# A nanobody against a Deinococcus DinB-like protein

We begin with a nanobody that sits against a helix of its target and the loop leading into it, using both its CDR loops and one face of its framework. The target is a DinB-like domain-containing protein from Deinococcus. Every structure here, and every gain, loss or tie, is computed rather than measured.

The target sequence: MNLGTTQGLRDGLLEVQETVSDYVRGLSDPQFTAGTAERWSPAHHLDHLYRSNTPVAAALGIRERLPYVAPDQQRRSFGEVQAAYRTRLAAGAQASGRFLPEPANDLGVQLELYRGSLKALHEQMQGWSDDELDARGMPHPALGVLTAREMLYFTIEHNLHHLRGMQARLEQS

The starting nanobody: EVQLVESGGGLVQTGDSLRLSCAASGSTASIDLMAWFRQAPGKQRELVARVHGFDNKYYADFAKVRFTISRDTAKQTVYLQMSSLRPEDTAVYYCAVLEEFELYWGQGTQVTVSS

The two are predicted to dock like this:
């Protein structure tokens, strides 16, 4: 899968969406809600993803208002964005503010919110060219200004990171 | 922006019935689902029941027999008929609606069931 193309990005986002959705659908209600604000349940992870995906979709929807990245700004591959994110996590980056989860504690409601956030993102990607994905910038609280493509790379890795968090939580129960 | 107004809570005795209602206003799109949640002191908020569309209903196990959710789409109102109330049903009951992938909450209405 070539994430460096618009179609590869769409395919990657859909694969992540279905992988996370299928995992969550396999959880019982007690498994889904077992946790706290200090030790996140799968519901916390999924709500955090909903809250994280939604602003990305909103930013894609205002393409013509997004600033261009600096001409000399180095473009990062998926692997470079992934490595940058993992470095920030190792340095103690945490969710804060509006990204902190407050889950509904119902699998059906929370999954519908999650899937809706990615549906909105897929819809807003329509009409974006590869050139615009590499030219328009979006701020990231931990990574600085990213191109729209790099933000989508981050979105793929971020969803997988929290999937791993859900899986790790369940292994400890 | 959706705003929710709950009513129908109060103090009742074991075995009584109550009907909660929640009217949604300010909706600019189709409401995808409407739901009731509750939160007892010291516990997490939990689903009571939800309805998708007009008649696609889901109930928590504790609610399946004694509670009925219904929706009046024309009034954008959701109801919770609670029967055979027990002291363990004492909680703040919250209305929730999902519109355009955002979940809106009401302020809650207190239900207190005395023994």
């Amino acid at each position: 899968m070539n994430l460096g193309t618009t179609q590869g990005l769409r395919d990657g986002l859909l694969e992540v969406q279905e992988t996370v959705s299928d995992y969550v659908r396999g959880l019982s209600d007690p498994q889904f809600t077992a946790g706290t604000a200090e030790r996140w349940s799968p519901a916390h992870h999924l709500d955090h993803l909903y809250r994280s995906n939604t602003p990305v979709a909103a930013a894609l929807g205002i393409r013509e208002r997004l600033p261009y990245v600096a001409p000399d700004q180095q473009r990062r591959s998926f692997g470079e964005v992934q490595a940058a994110y993992r470095t920030r996590l190792a340095a103690g980056a945490q969710a804060s503010g509006r990204f902190l989860p407050e889950p509904a504690n119902d699998l059906g409601v929370q999954l519908e919110l999650y899937r809706g956030s990615l549906k909105a993102l897929h819809e807003q990607m329509q009409g974006w060219s590869d050139d615009e994905l590499d030219a328009r910038g979006m701020p990231h609280p931990a990574l600085g200004v990213l191109t729209a493509r790099e933000m989508l790379y981050f979105t793929i890795e971020h969803n997988l990171h929290h999937l791993r968090g859900m899986q790790a939580r369940l292994e400890q129960s | 922006e959706v705003q929710l107004v709950e009513s129908g809570g109060g103090l009742v005795q074991t075995g009584d019935s109550l009907r909660l209602s929640c009217a949604a206003s300010g909706s600019t799109a189709s409401i995808d689902l409407m739901a009731w949640f509750r939160q007892a002191p010291g516990k997490q908020r939990e689903l009571v029941a939800r309805v998708h569309g007009f008649d696609n209903k889901y109930y928590a196990d504790f609610a399946k027999v004694r509670f009925t959710i219904s929706r009046d789409t024309a009034k954008q109102t959701v109801y919770l008929q609670m029967s055979s109330l027990r002291p363990e049903d004492t909680a703040v009951y919250y209305c929730a609606v999902l519109e355009e992938f955002e979940l809106y909450w009401g302020q809650g209405t207190q239900v207190t069931v005395s023994s």

Numbering runs sequentially along each chain and follows no antibody scheme.

In the binder's CDR1, L33 rests on target V109, and D32 lies near the similarly charged E112. From CDR2, R50 forms a salt bridge with target D106. In CDR3, L98 covers target E112 and L113, while L103 covers V109 and L113. Binder F101 lies against target G116 and K119, its backbone hydrogen-bonded to Y50. Framework residues F37, Q44, L47 and W105 meet the target loop spanning A104 to D106.

Each step makes substitutions in the best design so far, which we call the parent.

## 1. L103W

L103W gives a far poorer predicted binder. The CDR3 leucine lies against target V109 and L113, and with tryptophan there, the nanobody cannot be placed reliably. Both side chains are hydrophobic, so the likely difficulty is fitting a broad, rigid indole into that space.

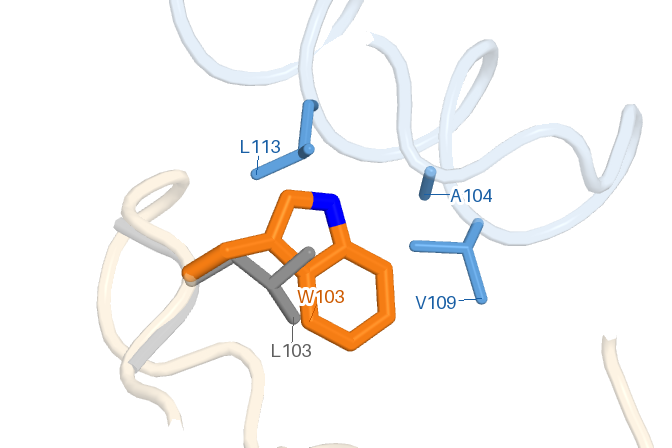
L103W overlaid on the parent's pose, with the old side chain gray, the new one orange, and target A104, V109 and L113 blue. Here and below, any dashes link polar atoms that lie close in one sampled model; the text goes by what most predictions agree on, which may be fewer bonds.

## 2. R50N

With R50N, the modelled interaction gets much weaker. Arginine reaches from CDR2 to pair with target D106, whereas asparagine is shorter and neutral. The variant has no dependable binding position, which suggests that this charge pair helps anchor the nanobody.

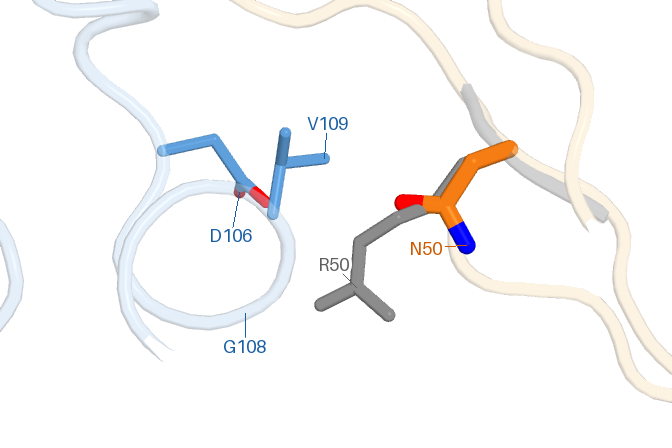
R50N superimposed on the parent's pose, beside target D106, G108 and V109.

## 3. Y58F

Next comes Y58F, and predicted binding is about the same. This CDR2 tyrosine only grazes target D29 and D106, and phenylalanine, lacking the hydroxyl, makes no consistent contact. There seems to be little to lose, and the parent keeps its tyrosine.

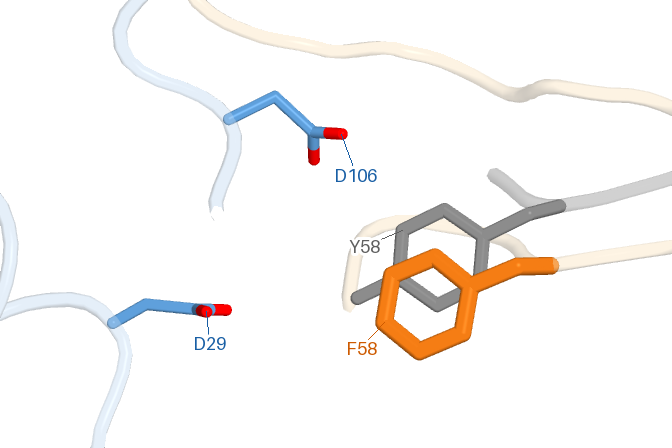
Y58F with target D29 and D106.

## 4. D32N+E102D

The pair D32N+E102D weakens the modelled interaction sharply. In CDR1, asparagine removes a negative charge near target E112, which sounds helpful. In CDR3, aspartate shortens a side chain that just brushes target Y50 and L113. Yet no convincing complex emerges. The old contacts don't explain this, and we cannot separate the two effects.

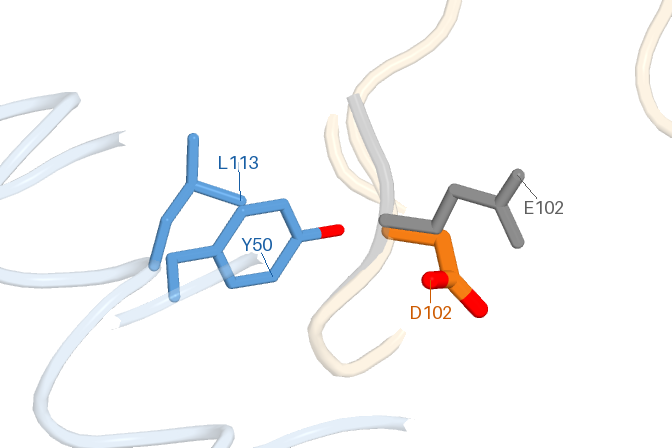
E102D laid onto the parent's pose, near target Y50 and L113.

## 5. R50W

R50W makes the nanobody a much poorer predicted binder, with an uncertain placement on the target. Tryptophan is large, but it has no positive charge to offer target D106. Bulk apparently cannot stand in for arginine's salt bridge.

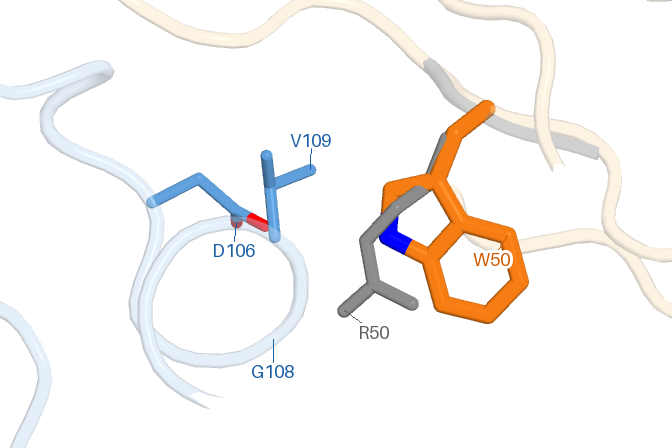
R50W overlaid on the parent's pose, with target D106, G108 and V109.

## 6. L33I+R50G

Predicted binding falls steeply with L33I+R50G. Isoleucine reshapes the CDR1 side chain resting on target V109, and glycine removes the one that reaches D106. The variant finds no trustworthy position. Given the earlier results, we might suspect the missing arginine, though this step alone cannot assign the blame.

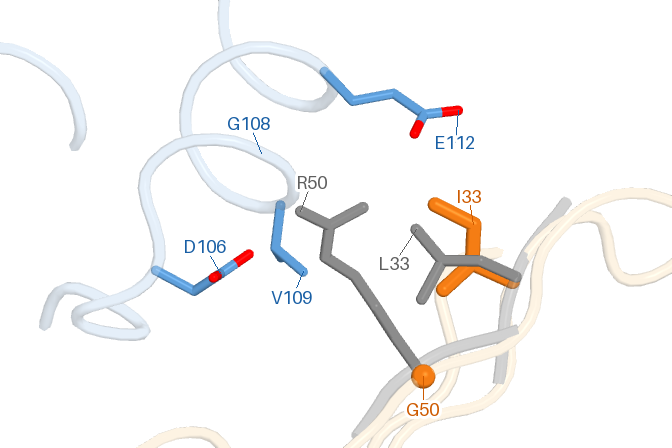
L33I+R50G set onto the parent's pose, with target D106, G108, V109 and E112.

## 7. L33T+R50F

For L33T+R50F, the modelled interaction is far weaker, and the binding geometry is unresolved. Threonine offers target V109 less hydrophobic surface than leucine does, and phenylalanine cannot form a salt bridge with D106. Either could matter. Our parent is still the starting design.

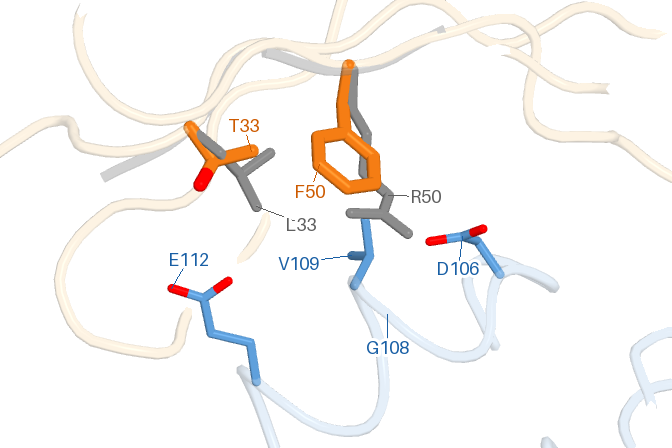
L33T+R50F superimposed on the parent's pose, near target D106, G108, V109 and E112.

## 8. L33I+Y58H

L33I+Y58H gives a better predicted binder. Isoleucine keeps the contact with target V109 and also touches E112. Histidine makes a hydrogen bond to target D29, which tyrosine only skimmed, perhaps because the smaller ring puts a polar group at a more suitable distance.

Either substitution could supply the gain, and both are carried forward. Notice that I33 is acceptable with R50 present, which points toward glycine as the trouble in step 6.

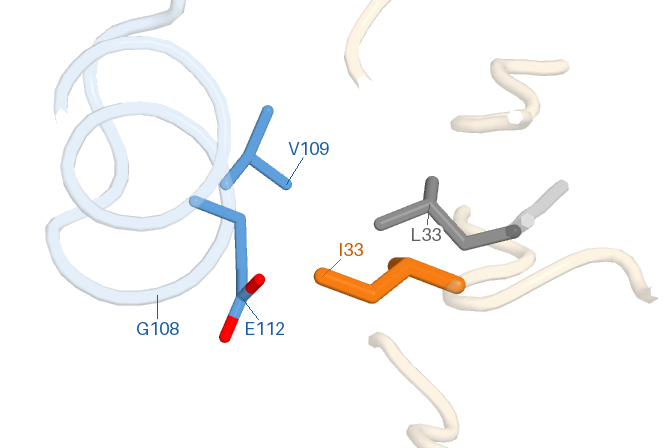
L33I beside target G108, V109 and E112.

## 9. A29F+D55M

With A29F+D55M, the modelled interaction becomes much weaker. Neither A29 in CDR1 nor D55 in CDR2 has a lasting contact in the parent, yet the variant cannot be positioned with any certainty. The hydrophobic replacements might disturb the loops, but the contacts offer no explanation.

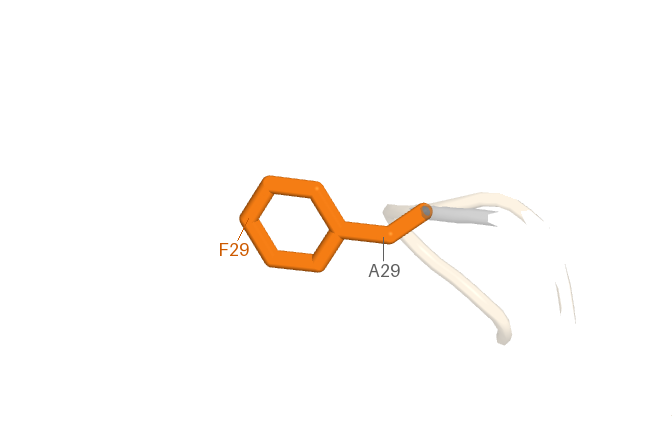
A29F overlaid on the parent's pose, with no target residue near enough to draw.

## 10. L98S+E102S

Two serines in CDR3, L98S+E102S, produce a far poorer predicted binder with no reliable placement. In the parent, L98 presses against target E112 and L113, while E102 makes only glancing contact with Y50 and L113. Trading leucine's hydrophobic surface for a small polar group is a plausible cause, although E102S may contribute.

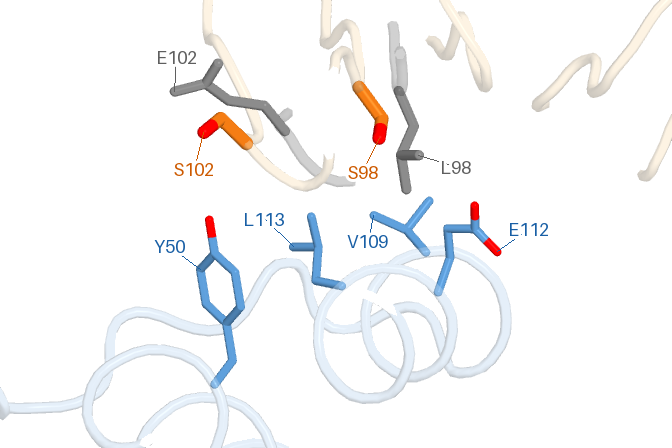
L98S+E102S with target Y50, V109, E112 and L113.

## 11. D32S+E102Q

After D32S+E102Q, the modelled interaction gets stronger. Binder D32 has no persistent contact in this parent, whereas serine forms a hydrogen bond to target E112. Glutamine at 102 brushes target Y50 and L113 much as glutamate did.

A hydroxyl suits a carboxylate partner, and shedding negative charge may help near this acidic patch. Still, step 4 also neutralized position 32, so the particular replacements probably matter. Both substitutions join the parent, with their separate shares unknown.

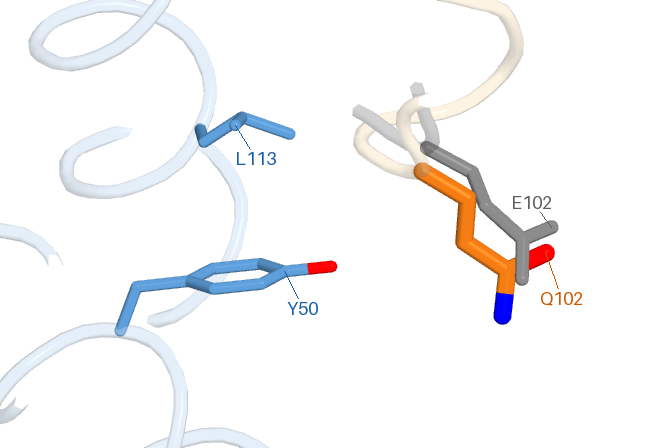
E102Q near target Y50 and L113.

## 12. F54E

F54E, in CDR2, yields a better predicted binder. Neither phenylalanine nor glutamate consistently touches the target, so the contacts leave this gain unexplained. A charged side chain may simply suit this part of the loop better than an aromatic one. We carry E54 forward.

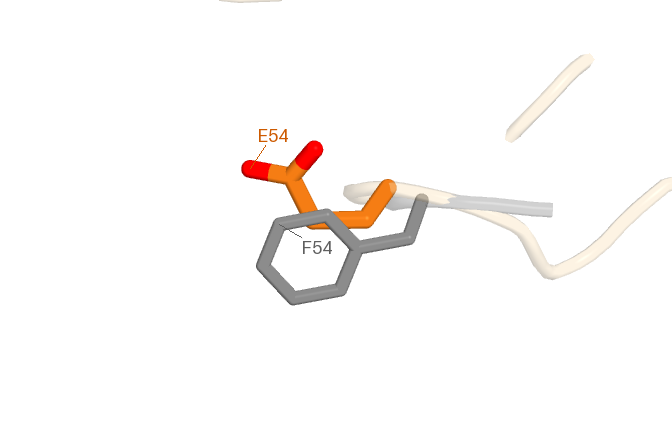
F54E, with no target residue within drawing range.

## 13. L98K

L98K greatly weakens the modelled interaction. Lysine keeps leucine's contacts with target E112 and L113, and even adds a salt bridge to E112. But look at the neighbours: binder S32 loses its hydrogen bond to that same glutamate, and F101 exchanges target K119 for A120.

Lysine may compete with serine for E112, or pay a price for bringing charge against hydrophobic L113. A new salt bridge has to be weighed against what it disturbs.

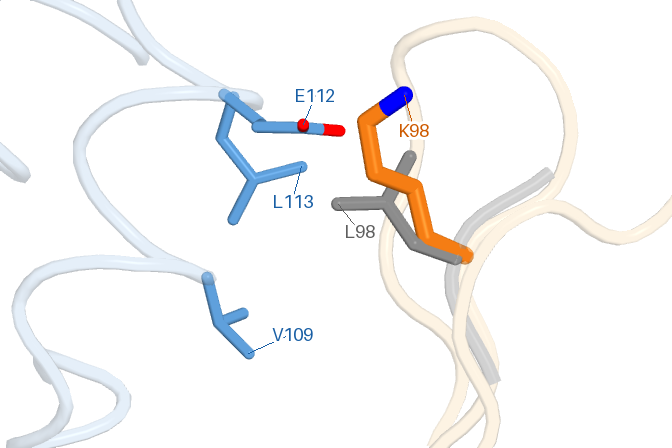
L98K with target V109, E112 and L113.

## 14. L98V

L98V strengthens the modelled interaction. The shorter valine stays on target L113 and lets go of E112. Elsewhere, binder F37 gains contact with target V109 and R50 with G108, although binder H52 loses a hydrogen bond to E112.

A compact hydrophobic residue may let the surrounding surface settle more snugly. That reading also fits the serine and lysine variants, one polar and the other long and charged. V98 enters the parent.

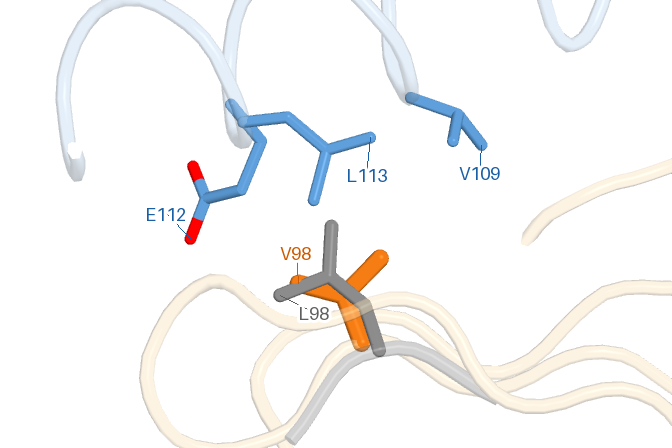
L98V beside target V109, E112 and L113.

## 15. L103G

With L103G, we get a much poorer predicted binder. Leucine covers target V109 and L113, while glycine manages only a faint touch on Y50 and L113. Removing the side chain probably leaves a gap and may loosen CDR3. Together with the tryptophan result, this suggests a need for a medium-sized hydrophobic residue.

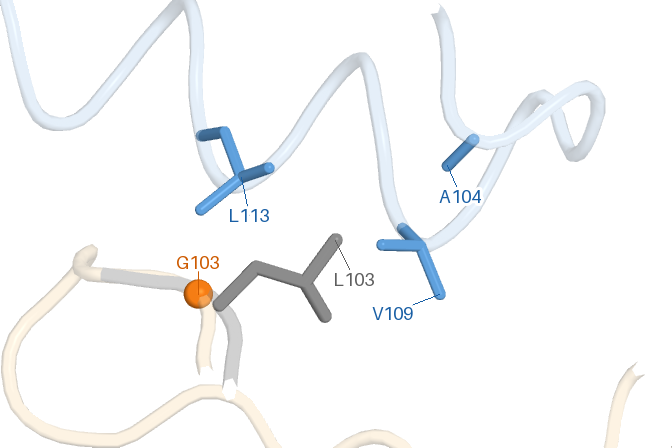
L103G with target A104, V109 and L113.

## 16. I33Y+R50H

I33Y+R50H leaves the modelled interaction far weaker. Tyrosine keeps target V109, gives up E112, and lies against D106 with a hydrogen bond. Histidine also hydrogen-bonds to D106, but arginine's salt bridge and its packing against D106 and G108 are gone. Binder F37 and L103 both lose target V109.

The new hydrogen bonds apparently cannot repay the lost charge pairing and hydrophobic contact, though we cannot say which substitution costs more.

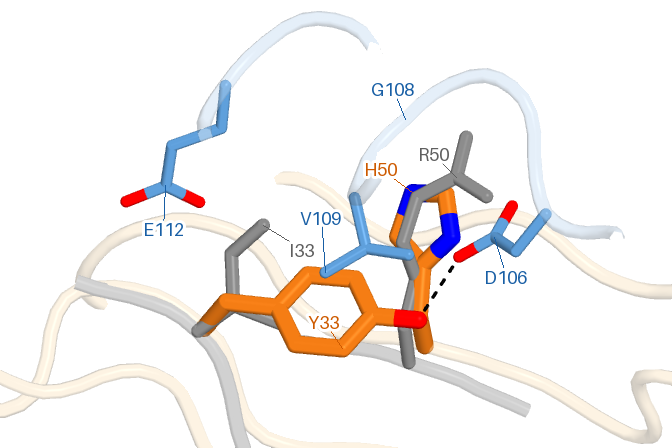
I33Y+R50H near target D106, G108, V109 and E112.

## 17. F101I

Predicted binding is essentially unchanged by F101I. Isoleucine preserves the backbone hydrogen bond to target Y50 and the contact with G116, while dropping those with E112 and K119. The ring's extra reach therefore seems dispensable. The parent retains F101.

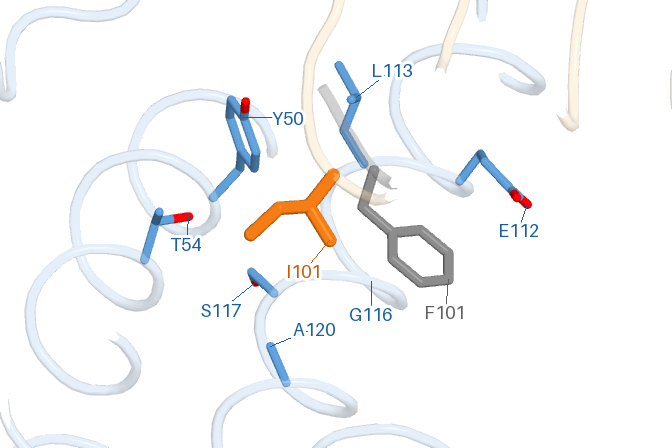
F101I among target Y50, T54, E112, L113, G116, S117 and A120.

## What this target wants from a binder

The best design is the one from step 14, carrying D32S+L33I+F54E+Y58H+L98V+E102Q. It is a far better predicted binder than the start, and its interface is modelled with confidence.

Its sequence: EVQLVESGGGLVQTGDSLRLSCAASGSTASISIMAWFRQAPGKQRELVARVHGEDNKHYADFAKVRFTISRDTAKQTVYLQMSSLRPEDTAVYYCAVVEEFQLYWGQGTQVTVSS

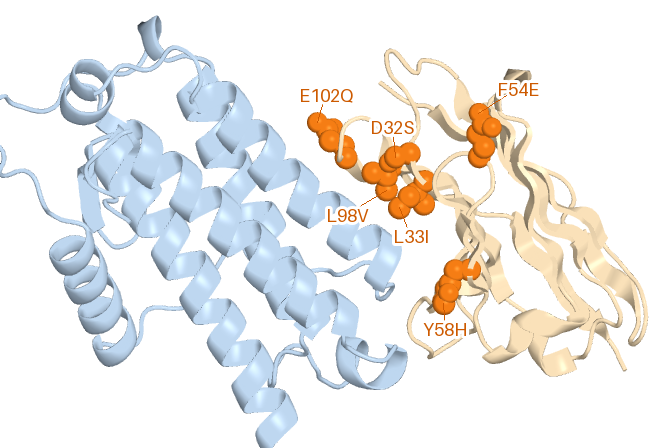
The whole final complex, with the target pale blue, the binder pale orange, and side chains that differ from the start as orange spheres.

The predictions favor hydrophobic cover over target V109 and L113, with polar partners for the acidic residues on either side. On the binder, that means compact valine at 98 and medium-sized leucine at 103, supported by I33 and framework F37. Arginine at 50 pairs with target D106, alongside L47, and every variant lacking it has much weaker predicted binding. At 101, either phenylalanine or isoleucine covers target G116 while the backbone bonds to Y50.

Around this core, the favored designs offer hydrogen bonds from S32 to target E112 and, when first introduced, from H58 to D29, though each arrives with a second substitution. E54 is favored for reasons the contacts don't reveal.

The predictions argue against replacing R50, putting tryptophan or glycine at 103, or placing lysine, and possibly serine, at 98. Added polar contacts appear most useful when the hydrophobic core and the arginine salt bridge stay intact.